# Varying an antibody Fv against 1,4-alpha-glucan branching enzyme

The target was 1,4-alpha-glucan branching enzyme from Alphaproteobacteria, or possibly one domain of it.

Target sequence: MSDSMTTTSHTDIRQWAERHDAVPAKVEETGGEMGEGILRLDFGRDNEGLEQCSWDEWFAIFDENKLALLYQPDNDNSTFNKIVSR

Starting heavy chain (HC) and light chain (LC), each numbered sequentially: VH: EVQLVESGGGLVQPGGSLRLSCAASGFTFSLFDMNWVRQAPGKGLEWVGEIMDKNQLGTTHYAESVKGRFTISRDDSKNSLYLQMNSLKTEDTAVYYCARSPAVGGVGNNEDLYKAPWGQGTTVTVSS VL: DIVMTQTPLSLSVTPGQPASISCKSSQSLLLGDVPPLLNWVLQKPGQSPQRLIYEASKLDSGVPDRFSGSGSGTDFTLKISRVEAEDVGVYYCMQEGFTVTFGQGTKLEIK

Here is the predicted structure of the unmutated complex.
């Protein structure tokens, strides 16, 4: 059985992120820079270049762009995650 | 233009140590997970390990063959990826490549985000 | 760890003829509703590797449409509809959903 799974569940994603002290974020919009607005989970409070946002905004973008979270929910010590396309 | 340039390869004795560098340019380095991949002479490609982007606190993962001996790090202020290799064995002899994972994250369809470039490689020889 | 097994390991093809390379994984690469994170990588003689196909079937920018990928679960295939001289090299499948592992490589030569 693989450790990696995907989910599109807002509840599962939020609960997992909060369990690991992560907050919803996106790459800062500075005008034309590569990667502006890409969704991230922010595990560190001093991450320059990230803009925290609400879960409502995060999930709206997540659903609109048909994204999913690849993560390892059965491993409490893992913060491995990637945002992938559906 | 995206470029990845490895350096620091050389000849080292078994049990020795060596530190490889990969200089990145032409993209926002901190947004991307980075990988080390190696290729022993006449052999296929073997993944060595990865380091996640800075938002994931530099989390690393390693192939079993190098766990405990190799350490991947990054310095986003210098656009640089590193591989510290300790307790080297003759089977670690290879060309070492750095490679960028694509980043996906929602808004827009910036084509560069989906590219997965590789460097030219640097050669490590572990021999008595 | 997931083992990726390629067949054949060597392939000699007359120019203009098709080629097909199989890649099998030791476990399913299904990850729910997302495409499998299965890539095909080409290393031409004397060059660094370059990705051709990602997500099992999507062509990278600049890759000729005579290349195609297919498959799901454990069985994946790379096809070249008409082999050209520039296609020589070693083809690797690579999965990245469960750490990263490569197949052994398939050497393609022109005959």
């Amino acid at each position: 059985m693989s450790d990696s799974m995907t989910t599109t569940s807002h509840t599962d994603i939020r609960q997992w992120a909060e369990r690991h002290d992560a907050v919803p974020a996106k790459v800062e919009e500075t005008g034309g820079e590569m990667g502006e607005g890409i969704l991230r989970l922010d595990f560190g409070r001093d991450n320059e270049g990230l803009e925290q946002c609400s879960w409502d905004e995060w999930f709206a973008i997540f659903d609109e762009n048909k994204l999913a979270l690849l993560y390892q929910p059965d491993n409490d010590n893992s913060t491995f995650n990637k945002i992938v396309s559906r | 233009e995206v470029q990845l340039v490895e350096s620091g390869g050389g000849l080292v004795q078994p049990g020795g140590s060596l530190r490889l560098s990969c200089a990145a340019s032409g993209f926002t380095f901190s947004l991307f997970d980075m990988n080390w991949v190696r290729q022993a002479p006449g052999k296929g490609l073997e993944w060595v390990g990865e380091i996640m982007d800075k938002n994931q606190l530099g989390t690393t993962h390693y192939a079993e063959s190098v766990k405990g001996r190799f350490t991947i790090s990054r310095d986003d202020s210098k656009n640089s990826l590193y591989l510290q290799m300790n307790s080297l064995k003759t089977e670690d002899t290879a060309v070492y490549y750095c490679a960028r994972s694509p980043a996906v994250g929602g808004v827009g369809n910036n084509e560069d985000l989906y590219k997965a470039p590789w460097g030219q490689g640097t050669t490590v020889t572990v021999s008595s | 760890d997931i083992v990726m097994t390629q067949t054949p390991l060597s392939l000699s093809v007359t120019p203009g003829q098709p080629a097909s390379i199989s890649c099998k994984s030791s476990q399913s690469l299904l990850l729910g509703d997302v495409p499998p994170l299965l890539n095909w990588v080409l290393q031409k003689p004397g060059q660094s590797p370059q990705r051709l196909i990602y997500e099992a079937s999507k062509l990278d920018s600049g890759v000729p449409d005579r290349f195609s990928g297919s498959g799901s679960g454990t069985d994946f295939t790379l096809k070249i509809s008409r082999v050209e001289a520039e296609d020589v090299g070693v083809y690797y499948c690579m999965q990245e959903g469960f750490t990263v592992t490569f197949g052994q490589g398939t050497k393609l030569e022109i005959k």

All structures and shifts in binding were predicted by computation, and none was confirmed by measurement.

## 1. HC L113D

In the starting design, HC L113 in CDR-H3 rested against target residues M34 and I38. With aspartate there, the binder was predicted to bind about as strongly as before, so the start remained the current lead.

The aspartate only grazed target I38, while contacts shifted elsewhere. The leucine's hydrophobic packing was apparently dispensable.

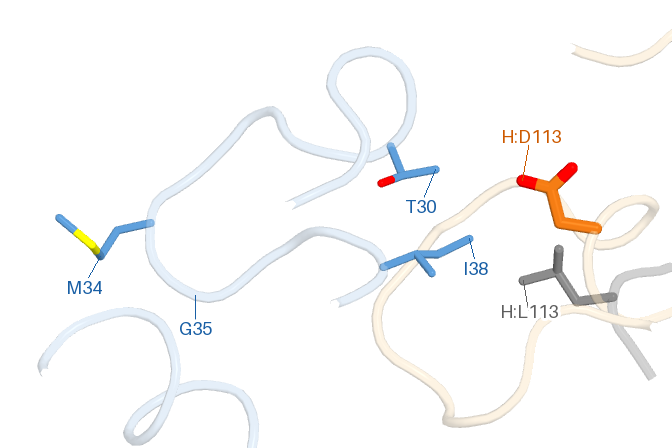
HC L113D near target M34 and I38, with the old side chain gray, the new one orange and target residues blue. The close-ups each come from a single predicted structure, whose polar contacts are dashed; the text counts only contacts that most of the models share.

## 2. HC M52W / LC F98L

HC M52 in CDR-H2 lay against target F80 and K82, and LC F98 in CDR-L3 against target S2 and S4. Following both changes, the target was expected to be bound about as well as by the current lead, which stayed in place.

The tryptophan met target T79 and F80, and the leucine met Q72 and F80, while HC H61 lost touch with F80. The variant seems to have traded comparable contacts around that aromatic ring.

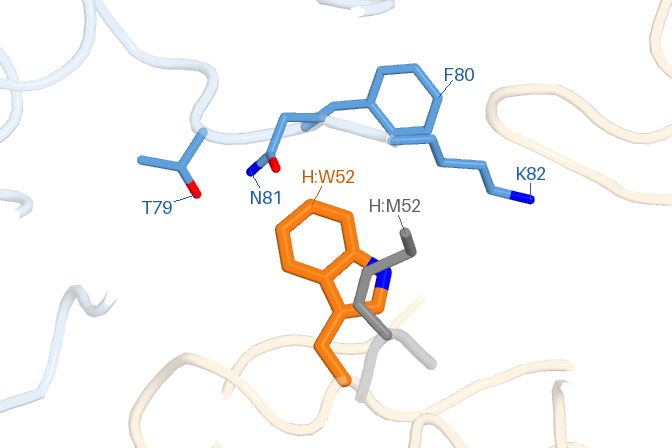
HC M52W beside target T79, F80, N81 and K82.

## 3. HC V104S

HC V104 in CDR-H3 packed against target I83 and V84. With serine in its place, predicted engagement of the target intensified greatly, and this variant became the current lead.

The serine hydrogen-bonded to the backbone of target I83, and its own backbone bonded to target R40. Next door, HC G105 gained a backbone-to-backbone hydrogen bond with I83. Valine's nonpolar fork may have sat awkwardly beside the polar backbone of this target strand.

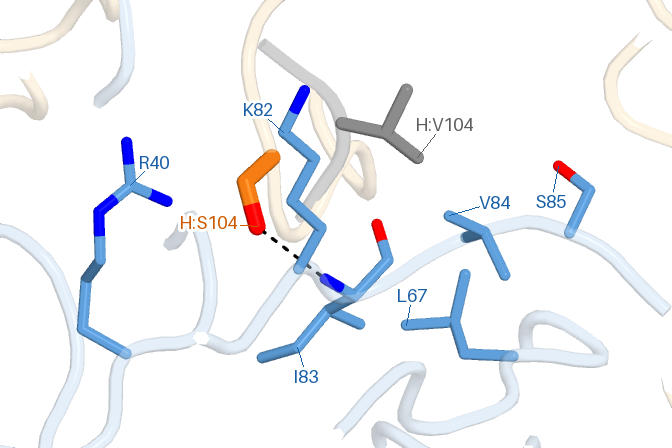
HC V104S with target R40, K82, I83 and V84.

## 4. HC R100L / HC V107L

Within CDR-H3, HC R100 had no consistent contact with the target, while HC V107 touched target N65. According to the model, putting leucine at both likely diminished binding by a large margin, and the pair was dropped.

HC L107 reached target I38 as well as N65, and HC L100 made no lasting contact. The backbone bonds from HC S104 to target R40 and from HC G105 to target L39 disappeared. The arginine may support the loop from its base, though neither change was tested alone.

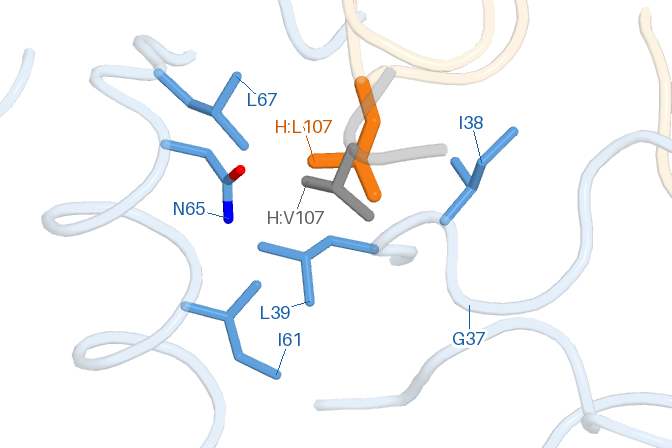
HC V107L with target I38, L39, I61 and N65.

## 5. HC V107M

Here HC V107, the neighbor of target N65, became methionine. The prediction was roughly equal affinity, and the change was not kept.

The longer side chain spread across target G37, I38, I61 and N65, but HC G105 lost its backbone bond with target L39. The extra packing may have been offset by a poorer backbone fit.

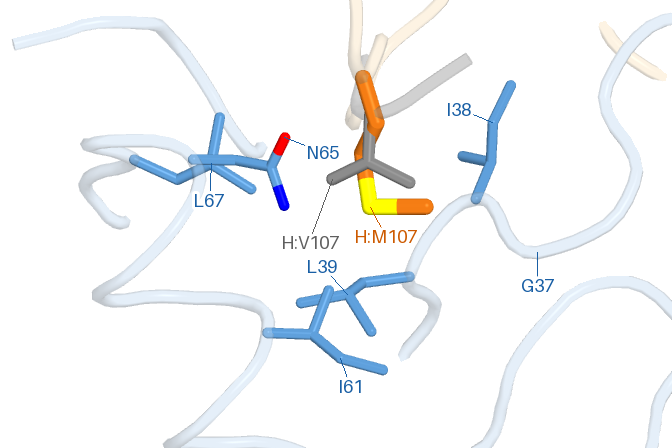
HC V107M among target G37, I38, I61 and N65.

## 6. LC G97I / LC F98E

In the current lead's CDR-L3, LC G97 brushed target S4, L70 and F80, and LC F98 lay against target Q72 and F80. Carrying isoleucine and glutamate instead, the binder was predicted to bind more weakly and was set aside.

The isoleucine made only glancing contacts. The glutamate left Q72 and F80 and hydrogen-bonded to target S2. Giving up nonpolar packing for a charged group near the target's terminus is a plausible cause, although the two changes were not separated.

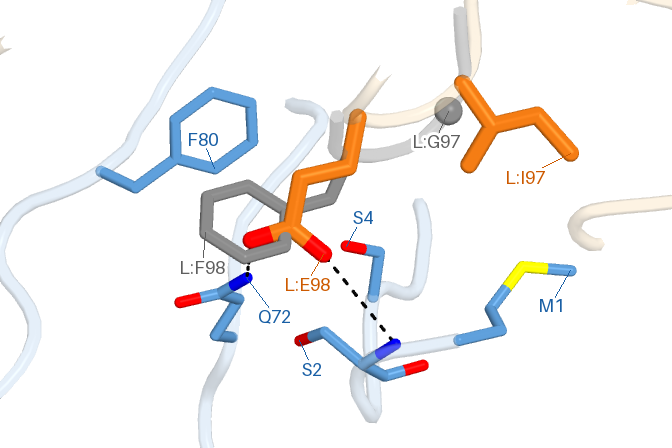
LC G97I / LC F98E with target S2, S4, Q72 and F80.

## 7. HC Q56G

HC Q56 in CDR-H2 hydrogen-bonded to the backbone of target N81. After the change to glycine, the target was expected to be bound less well than by the current lead, so glutamine stayed.

Glycine had no stable contact with the target. A salt bridge appeared between HC E50 and target K82, but apparently did not make up for the lost bond or for glycine's added flexibility.

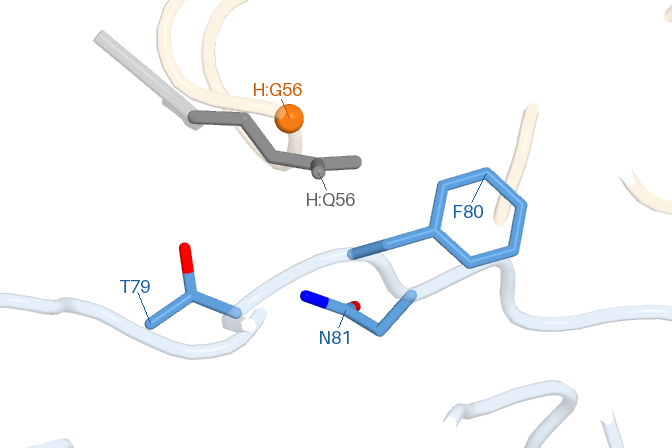
HC Q56G near target T79, F80 and N81.

## 8. HC N55S / HC V107I

HC N55 in CDR-H2 leaned on target R40 and L50, and HC V107 on target N65. With serine and isoleucine substituted, modelled engagement strengthened, and both changes joined HC V104S in the current lead.

The serine stayed against R40 and formed a backbone-to-backbone bond with target F43, while HC K54 gained bonds to target N47 and E48. The isoleucine nestled among target L39, I61, N65 and L67. A better-seated CDR-H2, fuller coverage of that largely hydrophobic patch, or both could explain the gain.

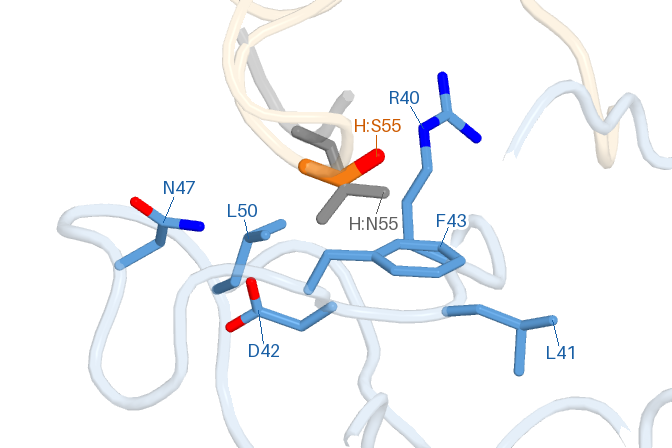
HC N55S with target R40, F43, N47 and L50.

## 9. HC S104T

HC S104 now packed against target K82 and I83, with its backbone bonded to target R40. The model indicated that threonine likely had little effect on binding, and serine was retained.

Threonine kept the same contacts. HC G105 regained its bond with target L39 as HC I107 lost its packing there. The site seems to have room for an extra methyl group beside the hydroxyl.

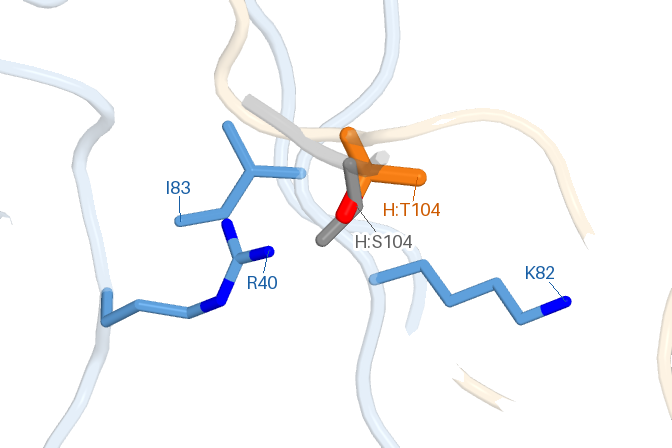
HC S104T beside target R40, K82 and I83.

## 10. HC G105E

HC G105 in CDR-H3 paired its backbone with that of target I83. Changing it to glutamate gave a predicted loss of affinity, and the variant was discarded.

The glutamate found no steady partner, and neighboring HC S104 lost both its bond to target R40 and its packing on K82. Having no side chain probably lets glycine bring the loop close enough to pair with the strand.

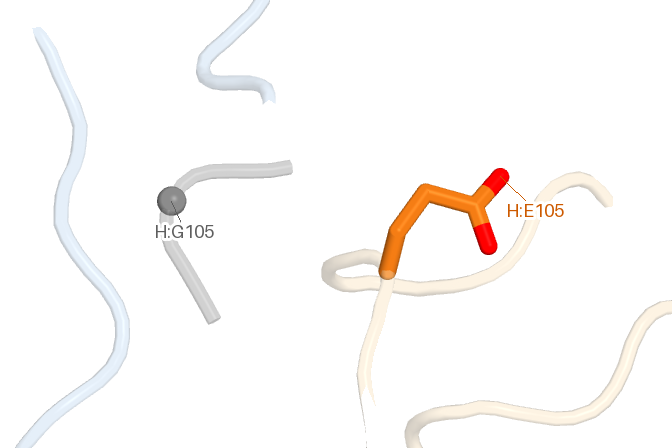
HC G105E, with the old binder laid onto the new pose and no target residue close enough to draw.

## 11. HC D33N / HC S104M

HC D33 in CDR-H1 only skimmed target K82, while HC S104 contacted target R40, K82 and I83. With asparagine and methionine, the binder was predicted to bind about as strongly as the current lead. Neither change was carried forward.

The asparagine remained marginal. The methionine lost the R40 bond and lightly touched target I38, I83, V84 and S85, while HC E50 gained a salt bridge with target K82. That bridge, or methionine's flexibility, may have compensated.

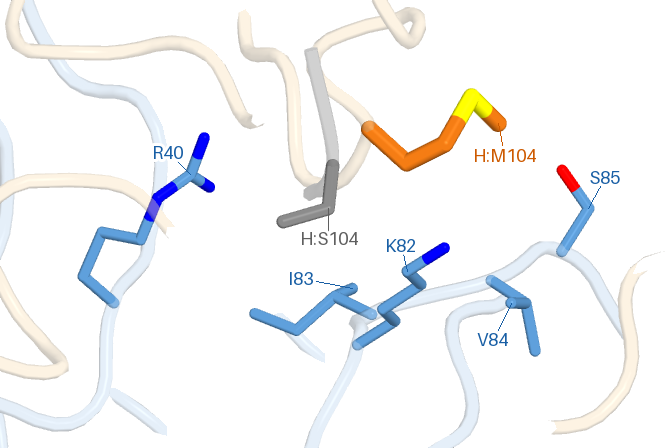
HC S104M with target R40, I83, V84 and S85.

## 12. HC L57I / LC L37I

HC L57 in CDR-H2 covered target F43 and G44, and LC L37 in CDR-L1 just reached target L70. Once both became isoleucine, the target was expected to be bound about equally well, leaving the current lead unchanged.

HC I57 kept the same partners, and LC I37 settled more fully against L70. Similar size and hydrophobicity probably made these swaps easy to absorb.

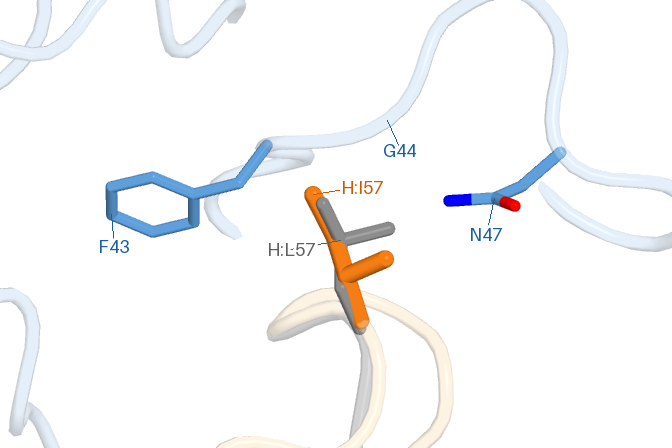
HC L57I near target F43, G44 and N47.

## 13. LC F98I

LC F98, lying against target Q72 and F80, became isoleucine. Predicted engagement held about steady, and the change was not adopted.

Isoleucine kept both partners, which suggests that an aromatic ring is not required here. Elsewhere, HC D33 and HC E50 formed salt bridges with target K82, while LC L31 and LC G97 lost contacts with target S4.

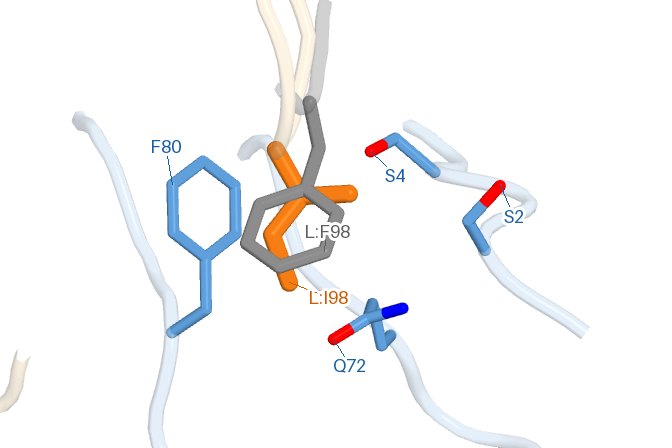
LC F98I with target S2, S4, Q72 and F80.

## 14. HC S104R

Arginine replaced HC S104 at its site beside target R40, K82 and I83. By the model's account, this likely diminished binding, so serine stayed.

Arginine preserved those contacts, but HC I107 came away from target L39 and HC L113 from target I38. The local contacts do not explain the loss. A bulky positive side chain may be unwelcome near the positively charged R40 and K82.

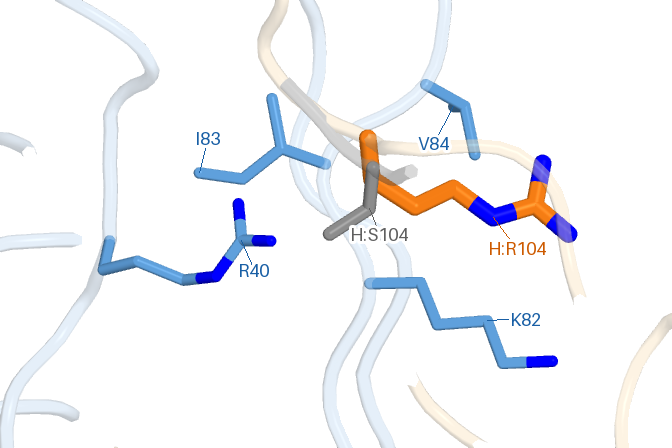
HC S104R beside target R40, K82, I83 and V84.

## 15. HC S55N / LC L31F

HC S55 touched target R40 and shared a backbone bond with target F43. LC L31 in CDR-L1 packed against target S4 and L70, with its backbone bonded to T6. Restoring asparagine and introducing phenylalanine lowered predicted affinity, and the pair was dropped.

The phenylalanine added contact with target M5. The asparagine hydrogen-bonded to R40 and touched target L50, but the F43 bond vanished, as did the bond from HC K54 to target N47. This fits the idea that serine seats CDR-H2 better, although the phenylalanine could also be responsible.

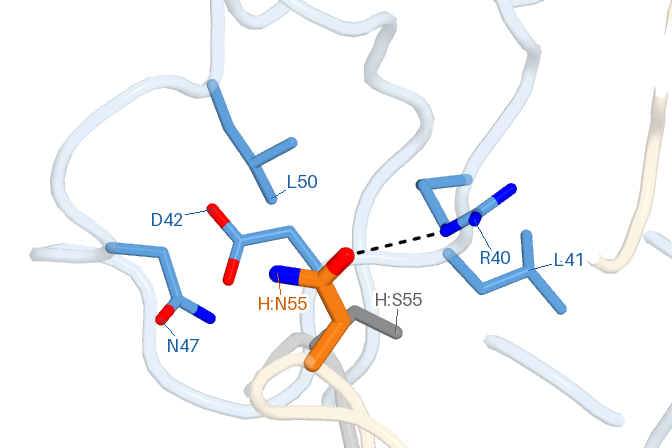
HC S55N with target R40, D42, N47 and L50.

## 16. LC F98M

Methionine took the place of LC F98 against target Q72 and F80. This binder was predicted to bind about as strongly as the current lead, which was retained.

Methionine packed against the same residues, and the salt bridges from HC D33 and HC E50 to target K82 appeared again. A flexible nonpolar chain seems to cover this surface adequately.

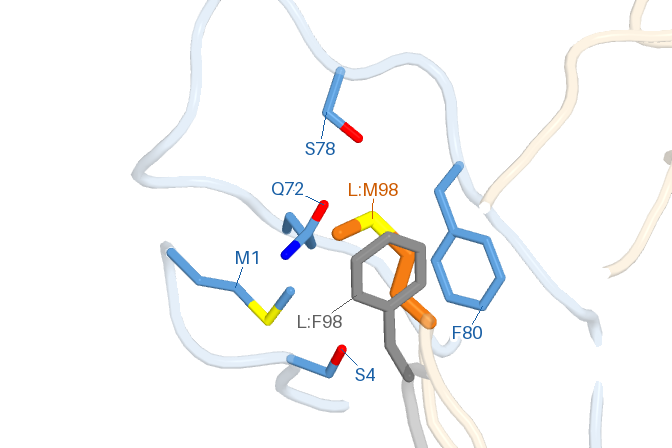
LC F98M near target Q72, S78 and F80.

## 17. LC F98L

LC F98, still on target Q72 and F80, became leucine, this time with no accompanying change. The target was expected to be bound about as well as before, and phenylalanine stayed.

Leucine also held both contacts, suggesting that nonpolar character matters more here than exact shape. The salt bridges to target K82 returned, again without a net predicted benefit.

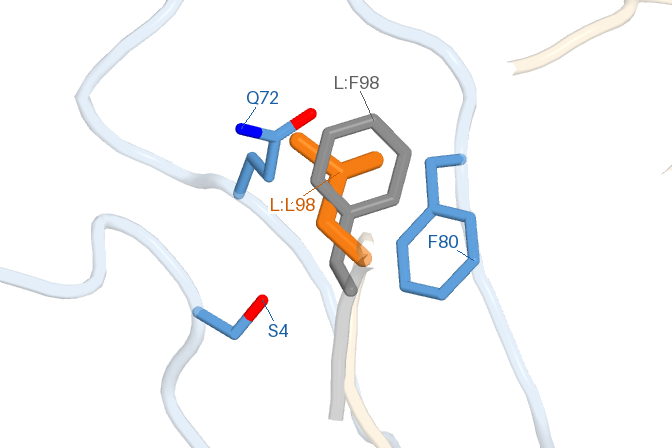
LC F98L with target S4, Q72 and F80.

## 18. HC G106I / LC G97I

HC G106 in CDR-H3 grazed target L67, and the backbone of LC G97 hydrogen-bonded to target S4. With isoleucine at both positions, predicted engagement intensified, and the variant became the current lead.

Both new side chains made only faint contacts: HC I106 with target G37, N65 and L67, and LC I97 with target S4, L70 and F80. These hardly explain the gain. However, HC S104 and HC G105 recovered bonds to the backbones of target I83 and L39, respectively, so CDR-H3 may have settled into a more favorable shape. Neither change can be credited alone.

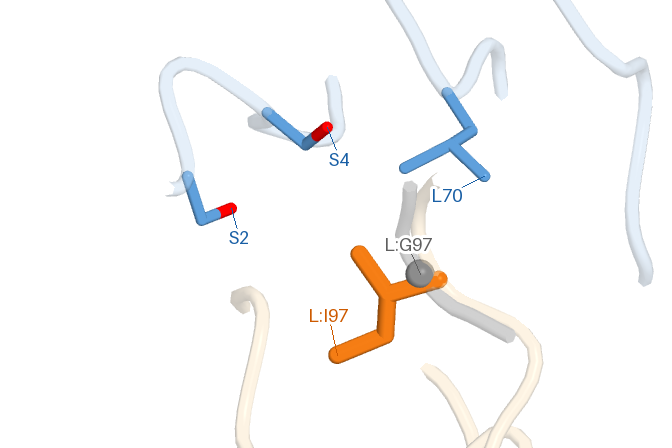
LC G97I near target S2, S4 and L70.

## What this target wants from a binder

The best design overall was variant 18, carrying HC N55S / HC V104S / HC G106I / HC V107I / LC G97I. It was predicted to bind far better than the start, with a confidently modelled interface.

Final sequences: VH: EVQLVESGGGLVQPGGSLRLSCAASGFTFSLFDMNWVRQAPGKGLEWVGEIMDKSQLGTTHYAESVKGRFTISRDDSKNSLYLQMNSLKTEDTAVYYCARSPASGIIGNNEDLYKAPWGQGTTVTVSS VL: DIVMTQTPLSLSVTPGQPASISCKSSQSLLLGDVPPLLNWVLQKPGQSPQRLIYEASKLDSGVPDRFSGSGSGTDFTLKISRVEAEDVGVYYCMQEIFTVTFGQGTKLEIK

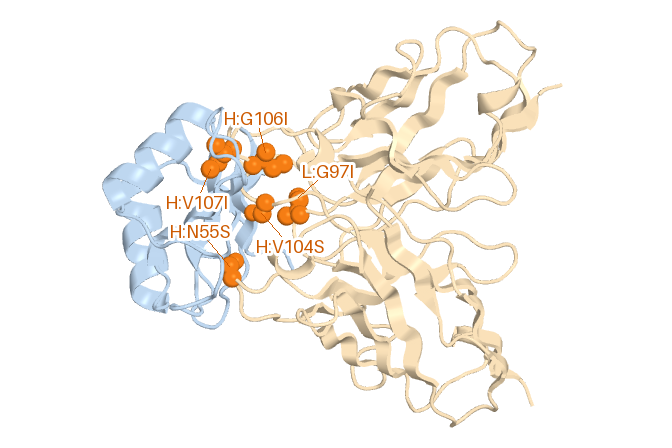
The whole final complex, with the target pale blue, the binder pale orange and side chains that differ from the start as orange spheres.

The predictions favor a CDR-H3 that lies close against the target's strands around L39, R40 and I83. That means glycine at HC 105 and serine or threonine at HC 104, where methionine was also tolerated in a paired change. Isoleucine at HC 107 covers the patch around target L39, I61 and N65, though its benefit, like that of isoleucine at HC 106 and LC 97, appeared only in combination.

In CDR-H2, the favored arrangement has HC D53 in a salt bridge with target R40, HC Q56 bonded to the backbone of target N81, leucine or isoleucine at HC 57 against target F43, and probably serine at HC 55. On the light chain, LC L31 contacts target S4 and T6, while LC 98 accepts phenylalanine, isoleucine, methionine or leucine against target Q72 and F80.

The predictions argue against valine or arginine at HC 104, glutamate at HC 105 and glycine at HC 56. They also disfavor HC R100L / HC V107L, LC G97I / LC F98E and HC S55N / LC L31F as pairs. Overall, they tend to reward a close backbone fit more than added side-chain contacts.